# Design review of a nanobody against a cyanobacterial DUF4440 protein

The target was a DUF4440 domain-containing protein from Cyanobacteriota.

Target sequence: MNSVMIETIRNFSKRWNEMSATKNLSGMVALYATDTLWLPPNDARSIGTIAVRETYERLFQAQNISLVHTTDNIMVSKLGDMATEIGAYELSMDTPQGEFKDKGKYFFLLIKVDGEWKIAADMFNSDKPVLEQRS

Starting nanobody, numbered sequentially along the chain: QVQLQESGGGLVQPGGSLRLSCAASGDTSEFSRTGWYRQSPGKQRELVATISSYGRANHVYSVKGRFTISRENAKNAWYLQMNSLKPEDTGVYYCHASIFWYVLSWGQGTQVTVSS

The predicted pose of the binder on its target:
Amino acid sequence: MNSVMIETIRNFSKRWNEMSATKNLSGMVALYATDTLWLPPNDARSIGTIAVRETYERLFQAQNISLVHTTDNIMVSKLGDMATEIGAYELSMDTPQGEFKDKGKYFFLLIKVDGEWKIAADMFNSDKPVLEQRS
Amino acid sequence: QVQLQESGGGLVQPGGSLRLSCAASGDTSEFSRTGWYRQSPGKQRELVATISSYGRANHVYSVKGRFTISRENAKNAWYLQMNSLKPEDTGVYYCHASIFWYVLSWGQGTQVTVSS
Repeated sequence: MNSVMIETIRNFSKRWNEMSATKNLSGMVALYATDTLWLPPNDARSIGTIAVRETYERLFQAQNISLVHTTDNIMVSKLGDMATEIGAYELSMDTPQGEFKDKGKYFFLLIKVDGEWKIAADMFNSDKPVLEQRS
Repeated sequence: QVQLQESGGGLVQPGGSLRLSCAASGDTSEFSRTGWYRQSPGKQRELVATISSYGRANHVYSVKGRFTISRENAKNAWYLQMNSLKPEDTGVYYCHASIFWYVLSWGQGTQVTVSS
């Protein structure tokens, strides 16, 4: 396992957290490949950065928004051209109904595009139970 | 809490069309996504389509090309146009509203029956 490659992916994760902390929409979207797979829960999948931009644009407008990733596991391909990152997210923000908090996990598929790491797929979901529904 | 009410369900023959409506009891500007789920007897609710407050629609593969979701923010309403209906589309259709990926409100459901 190449420790330099793993450190490179850890630095990517730090950049992601920096874009989130500074609410840098253009910088956040730039971390995603142009044909990225956006794989949120409770929605159909999307291809491309439009869904990514819409999500973070709306999220960064929330009052007292905080979204932080904590990296848990990194794997790098033998050729060093692909990687995976698994981690936890923590989200908090203010809503009209009060403070909202959530914790969950994310999975990044990372690829190199012109020497830079980009998110090729982003799948995530909450650790909270799905709300019960009655007919 | 915002209350949601569906309308427009009914009995239709295969190949027919229906238009479902969801009306919210109040302002929906905080809901980043709204949409439709459906439930066949004895099965779990399943996603059908969603639409963002910016108007970006997303449809599950089984309905893509046949169903079209739309949203009128000014009216606090969203709609599901269902064309080329098949017997497997039969079920109770529920509208929903979400903040990001968290569903916060559900309608009571409207029955759609596709039968010859």

All structures and binding effects here were computed rather than measured, and may be mistaken.

## 1. W101I

The predicted effect of W101I was unfavorable for binding. In the template (the best design so far), CDR3 residue Trp101 lay against target Pro41 and Phe124, and its backbone hydrogen-bonded to Asn42. Isoleucine kept the first two neighbors and reached Asn125 and Ser126, but lost the bond. A small branched side chain probably replaced the broad ring poorly.

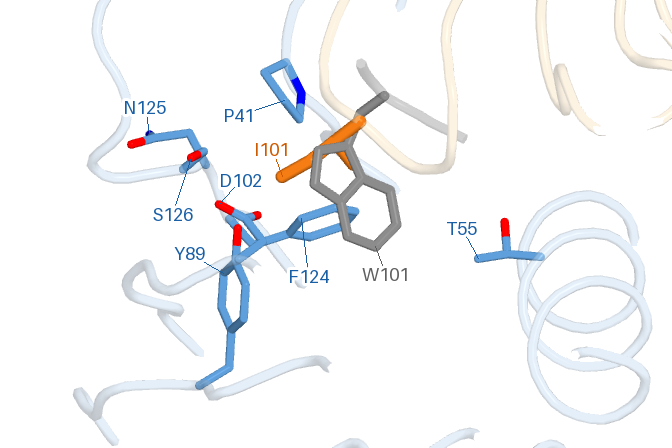
W101I near target Pro41, Phe124, Asn125 and Ser126, with the old side chain gray, the new one orange and target residues blue. Throughout, dashed lines are the polar contacts of just the one model drawn; the text follows the consensus of the predictions, so the two can differ.

## 2. W101D and Y102A

The W101D, Y102A variant was predicted to lose much of its affinity. Besides Trp101, it removed binder Tyr102, which had touched target Leu91 and Phe100 and hydrogen-bonded to Asp102. No reliable binding pose emerged. Losing both rings and bringing a charge to a largely nonpolar surface could each have contributed.

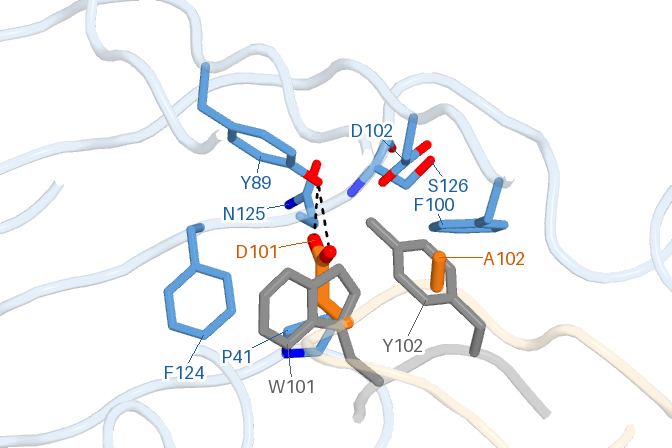
W101D and Y102A with target Pro41, Phe100, Asp102 and Phe124.

## 3. F100Y

Swapped into the template, F100Y impaired predicted binding. Binder Phe100, in CDR3, had rested against target Arg58, Leu59 and Met93, and tyrosine kept only the latter two. Its hydroxyl found no hydrogen-bond partner, so it may have paid for shedding water without compensation.

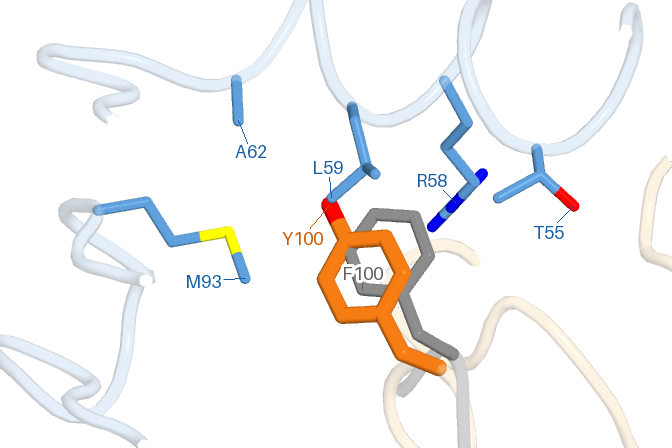
F100Y with target Arg58, Leu59 and Met93.

## 4. N58L

For N58L, the computed effect on binding was unfavorable. In CDR2, the binder's Asn58 had hydrogen-bonded to target Asp43 and Ser46 and to the backbone of Ala44 and Arg45. Leucine, similar in size but lacking the amide, only grazed Asp43 and Ala44. The pose shifted, and binder Leu47 and Thr50 lost their hold on Asp43, suggesting that the amide helped position the nanobody on this loop.

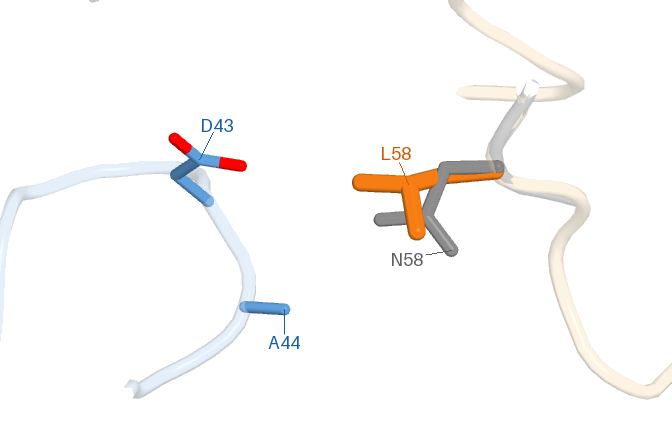
N58L with target Asp43 and Ala44, the old binder laid onto the new pose.

## 5. Y102F

The Y102F variant was expected to keep about the template's affinity. Without its hydroxyl, this CDR3 ring gave up the hydrogen bond to target Asp102 and the contact with Leu91, but stayed against target Phe100. The bond apparently added little in this template, and the starting design remained in place.

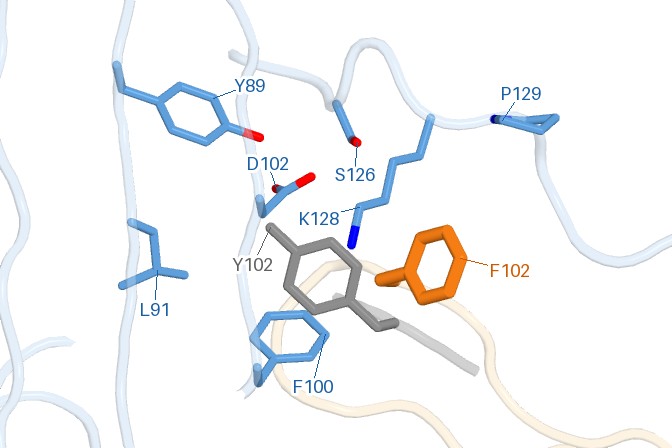
Y102F with target Leu91, Phe100 and Asp102.

## 6. W101L and V103I

Introduced together, W101L and V103I weakened modelled binding. Leucine preserved Trp101's contacts with target Pro41, Phe124 and Asn42. Next in line in CDR3 after Tyr102, Val103 had only brushed target Leu131, whereas isoleucine met Asn42. Binder Ser53 lost its hydrogen bond to target Arg58. These contacts explained little, although the result echoed the earlier loss of the ring at 101.

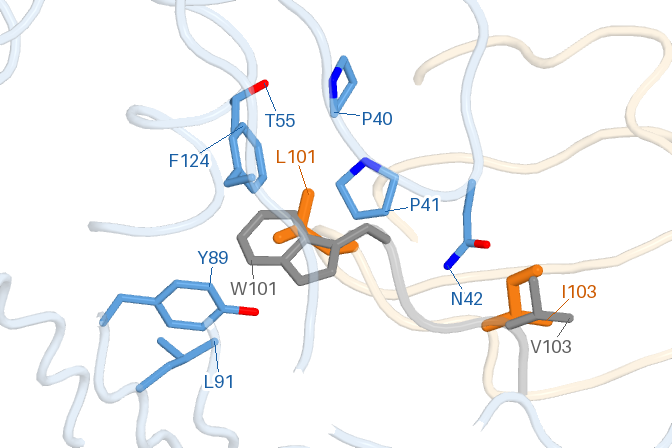
W101L and V103I with target Pro41, Asn42 and Phe124.

## 7. F100W

The predicted effect of F100W was favorable for binding. Tryptophan kept target Leu59, left Arg58 and Met93, and settled among Thr55, Tyr89, Leu91, Phe100 and Phe124, hydrogen-bonding to Tyr89. Binder Arg33 also gained a salt bridge to target Glu54, while Trp101 lost its backbone bond to Asn42. Fuller use of this hydrophobic pocket probably accounted for the gain, and the variant became the template.

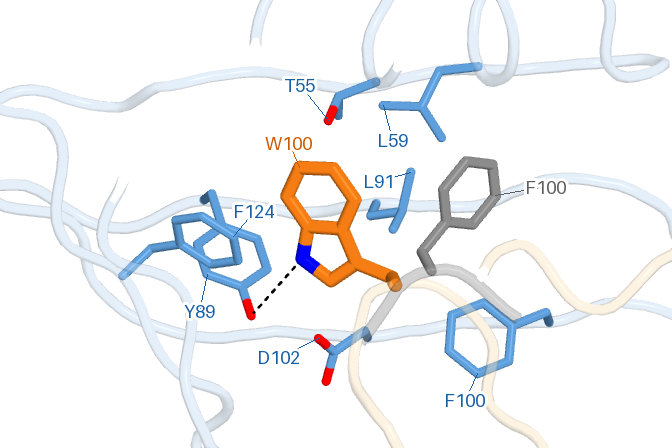
F100W with target Thr55, Leu59, Tyr89, Leu91, Phe100 and Phe124.

## 8. W101Y

The W101Y variant was predicted to gain affinity. In the new template, Trp101 lay among target Trp38, Pro40, Pro41, Asp43, Thr55 and Phe124, with a hydrogen bond to Asp43. Tyrosine occupied much the same site, exchanged that bond for bonds to Trp38 and Thr55, and restored the backbone bond to Asn42. The site seemed to suit a ring with a polar tip, and W101Y was carried forward alongside F100W.

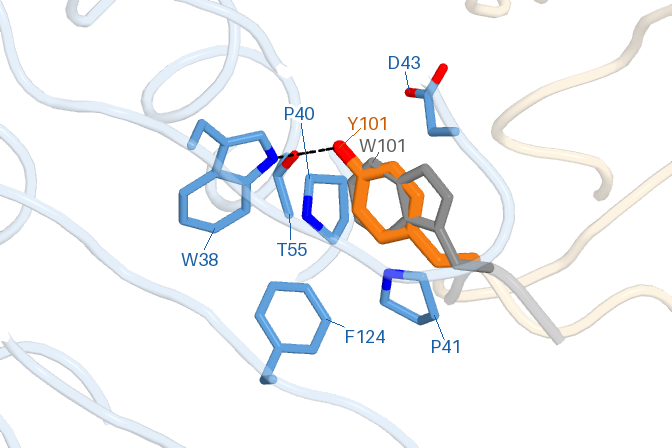
W101Y with target Trp38, Pro40, Pro41, Asp43, Thr55 and Phe124.

## 9. R56S

Placed in the template, R56S left predicted binding about the same. Here the CDR2 arginine merely leaned against target Glu54, and serine replaced that contact with a hydrogen bond. Binder Glu30 lost its backbone bond to target Arg58, while Trp100 gained a bond to target Asp102. The exchanges seemed to balance, and Arg56 stayed.

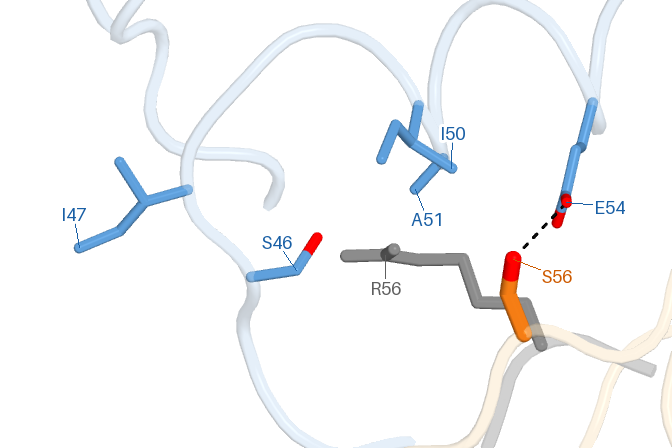
R56S with target Ser46, Ala51 and Glu54.

## 10. S32D and W100F

For S32D with W100F, the computed effect on binding was favorable. In CDR1, aspartate touched target Arg58 as serine had. Its negative charge may have complemented the arginine, though no salt bridge appeared. The restored phenylalanine stayed in the pocket tryptophan had occupied, against target Thr55, Leu59, Tyr89, Leu91 and Phe124, but no longer reached target Phe100 or Asp102.

Neither mutation was tried alone in this template, so the credit could not be divided. The new template differed from the start by S32D and W101Y.

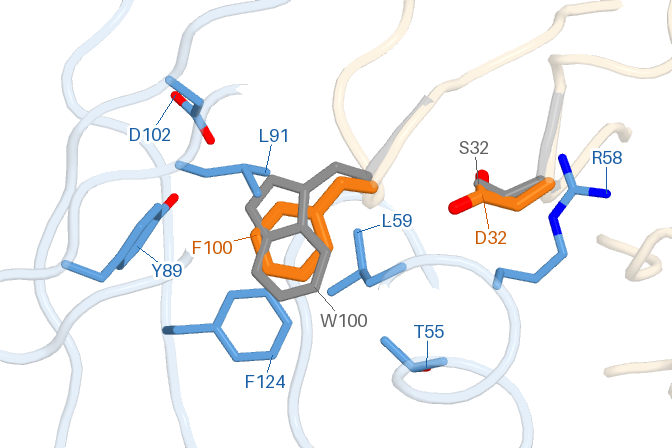
S32D and W100F with target Thr55, Arg58, Leu59, Tyr89, Leu91 and Phe124.

## 11. V103I

The V103I variant was expected to retain roughly the template's affinity. Valine and isoleucine both touched target Asn42, so the extra carbon found no new partner, and Val103 stayed. This hinted that W101L had caused the decline in step 6, although the template had since changed.

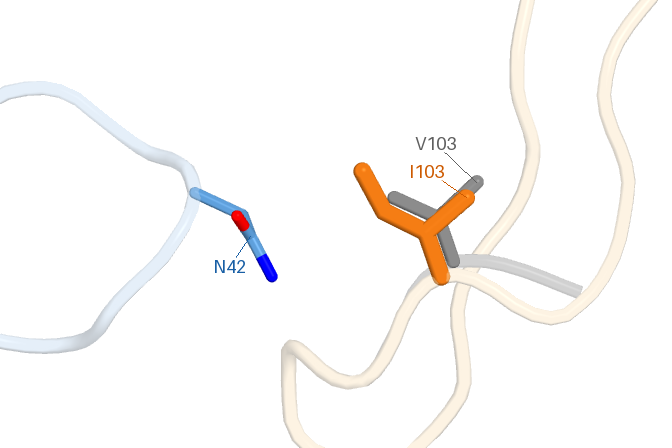
V103I with target Asn42.

## 12. R56S

Swapped into this later template, R56S again made little difference to modelled binding. Arg56 now had more to lose: a salt bridge to target Glu54, a hydrogen bond to Ser46 and contact with Ala51. Serine offered only a hydrogen bond to Glu54, and binder Glu30 also lost contacts. Gains elsewhere, including binder Tyr37 bonding to the target's Asn42 backbone, may have compensated. The mutation was not kept.

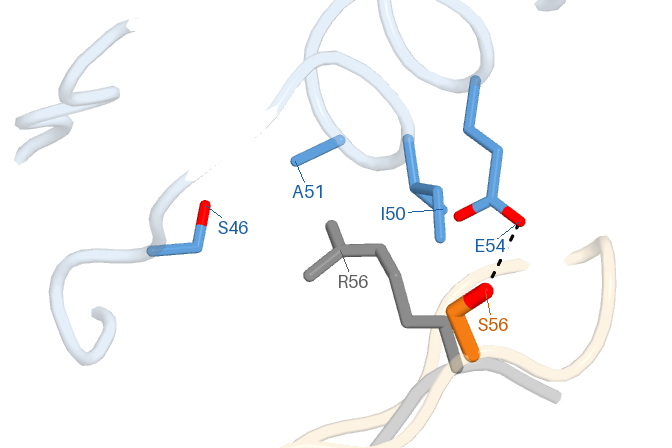
R56S with target Ser46, Ala51 and Glu54.

## 13. R33Y and R56K

The predicted effect of R33Y with R56K was strongly unfavorable for binding. In CDR1, Arg33 had formed salt bridges to target Asp43 and Glu54, and Arg56 had also paired with Glu54. Neither replacement held a stable contact, and the pose moved, bringing the binder's N-terminus against target Gln97. Since position 56 had tolerated serine, losing Arg33 was the likelier cause, though it was not tested alone.

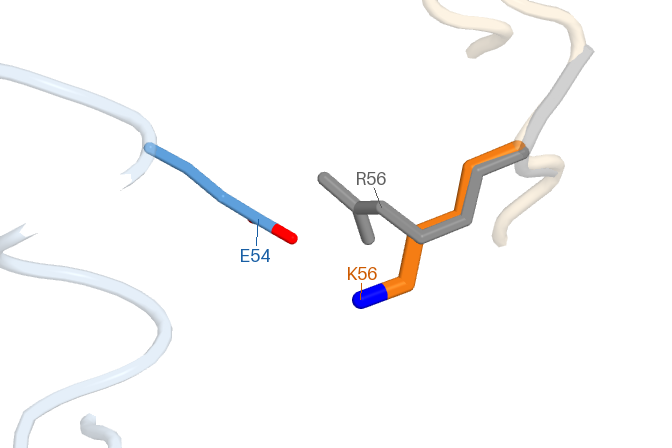
R56K with target Glu54, the old binder laid onto the new pose.

## 14. T50N and S105M

The T50N, S105M variant was predicted to lose a great deal of affinity. In CDR2, asparagine kept Thr50's hydrogen bond to target Asp43 but not its close packing. In CDR3, Ser105 had only skimmed target Leu131, and methionine found no lasting partner. Binder Glu30 also let go of target Arg58, Thr95 and Gln97, but that had happened in step 12 without penalty. The contacts left the size of the drop unexplained.

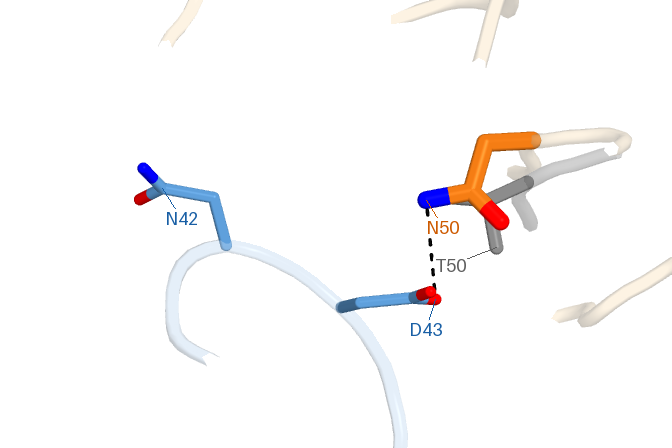
T50N with target Asn42 and Asp43.

## 15. I99L and Y101K

Combined in the template, I99L and Y101K severely impaired predicted binding. In CDR3, Ile99 had touched target Phe100, and Tyr101 had bonded to Trp38 and Thr55. The variant could not be placed on the target with confidence. Replacing an enclosed ring with a flexible, charged chain was the more plausible cause, but I99L could not be excluded.

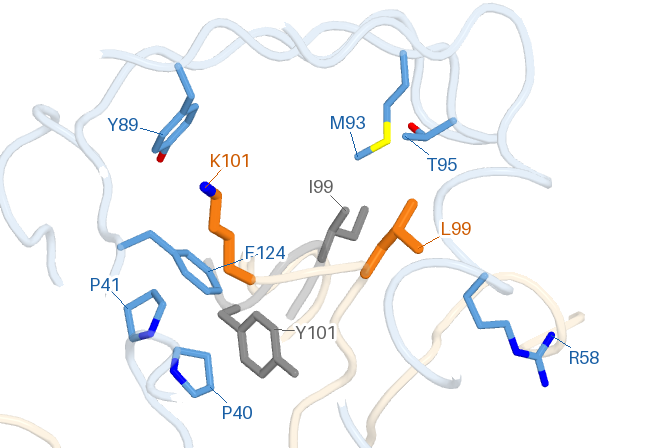
I99L and Y101K with target Pro40, Pro41, Tyr89, Met93 and Phe124.

## 16. Y102F

In this template, the computed effect of Y102F was unfavorable for binding. Tyr102 now lay against target Phe100 and Lys128 and hydrogen-bonded to the Pro129 backbone. Phenylalanine kept Lys128 and reached Leu131, but lost both the bond and target Phe100. The contrast with step 5 suggested that the hydroxyl's value depended on how the ring was seated.

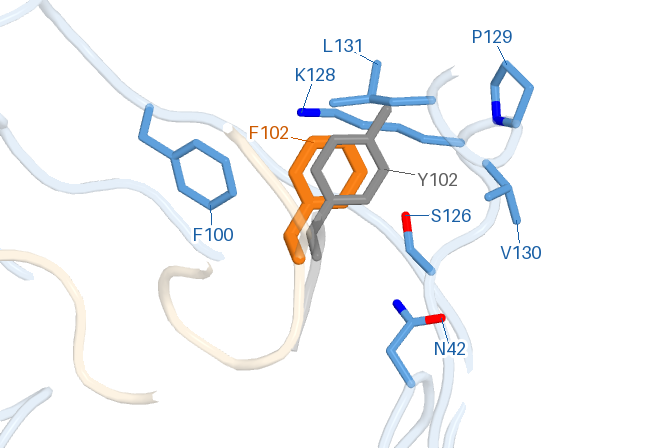
Y102F with target Phe100, Lys128, Pro129 and Leu131.

## 17. S52G and Y102F

The S52G, Y102F variant was expected to keep approximately the template's affinity. In CDR2, glycine gave up Ser52's hydrogen bond to target Glu54 and scarcely touched it. Phe102 again lacked the bond to target Pro129, but this time held Phe100 and Lys128 and reached Ser126. That seating may have offset the losses, though the contacts did not show how glycine would promote it. Neither mutation was kept.

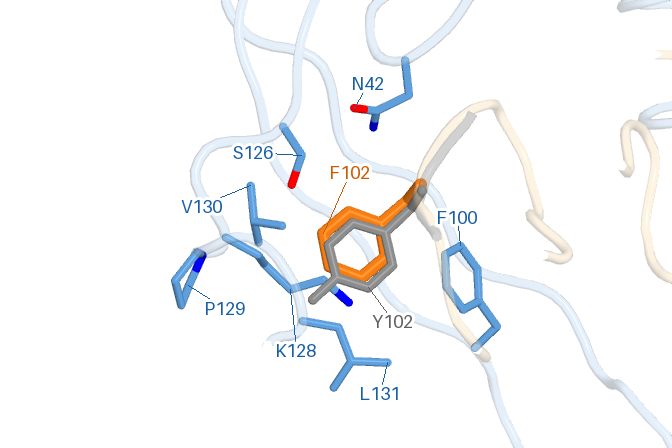
Y102F with target Phe100, Ser126, Lys128 and Pro129.

## The final design and what the target favors

The best design came from step 10 and differed from the start by S32D and W101Y. It was predicted to bind far better than the starting nanobody, with a confidently modelled interface.

Final sequence: QVQLQESGGGLVQPGGSLRLSCAASGDTSEFDRTGWYRQSPGKQRELVATISSYGRANHVYSVKGRFTISRENAKNAWYLQMNSLKPEDTGVYYCHASIFYYVLSWGQGTQVTVSS

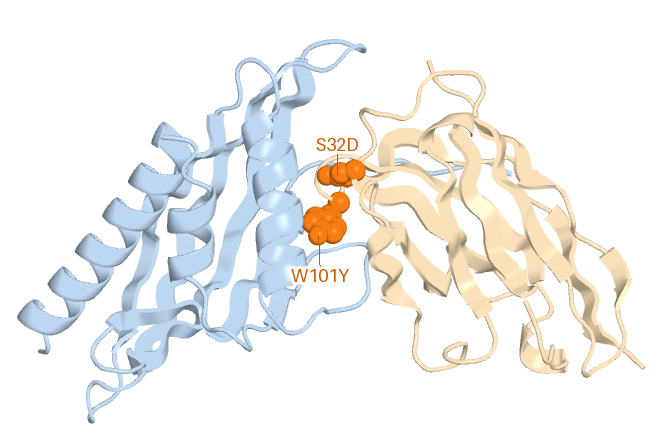
The final complex, with the target pale blue, the binder pale orange and the side chains that differ from the start as orange spheres.

The predictions favored an aromatic core in CDR3. At binder position 100, phenylalanine or tryptophan suited the pocket formed by target Thr55, Leu59, Tyr89, Leu91 and Phe124, whereas tyrosine fared worse in the starting design. At 101, tyrosine did best, lying against target Pro40, Pro41 and Phe124 while bonding to Trp38 and Thr55. At 102, tyrosine was the safer choice, since phenylalanine was tolerated only in some settings.

Around that core, the predictions favored polar partners for target Asp43, Glu54 and the loop through Ser46. The binder supplied these through the positive charge of Arg33, the small hydroxyl-bearing side chain of Thr50 and the amide of Asn58, though only Asn58 was tested alone. Asp32 beside target Arg58 was worth retaining, with its separate contribution unknown. Position 56 accepted serine and 103 accepted isoleucine, both without predicted gain.

The predictions argued against aliphatic or charged residues at binder position 101, a nonpolar replacement for Asn58, and the paired mutations R33Y with R56K and T50N with S105M.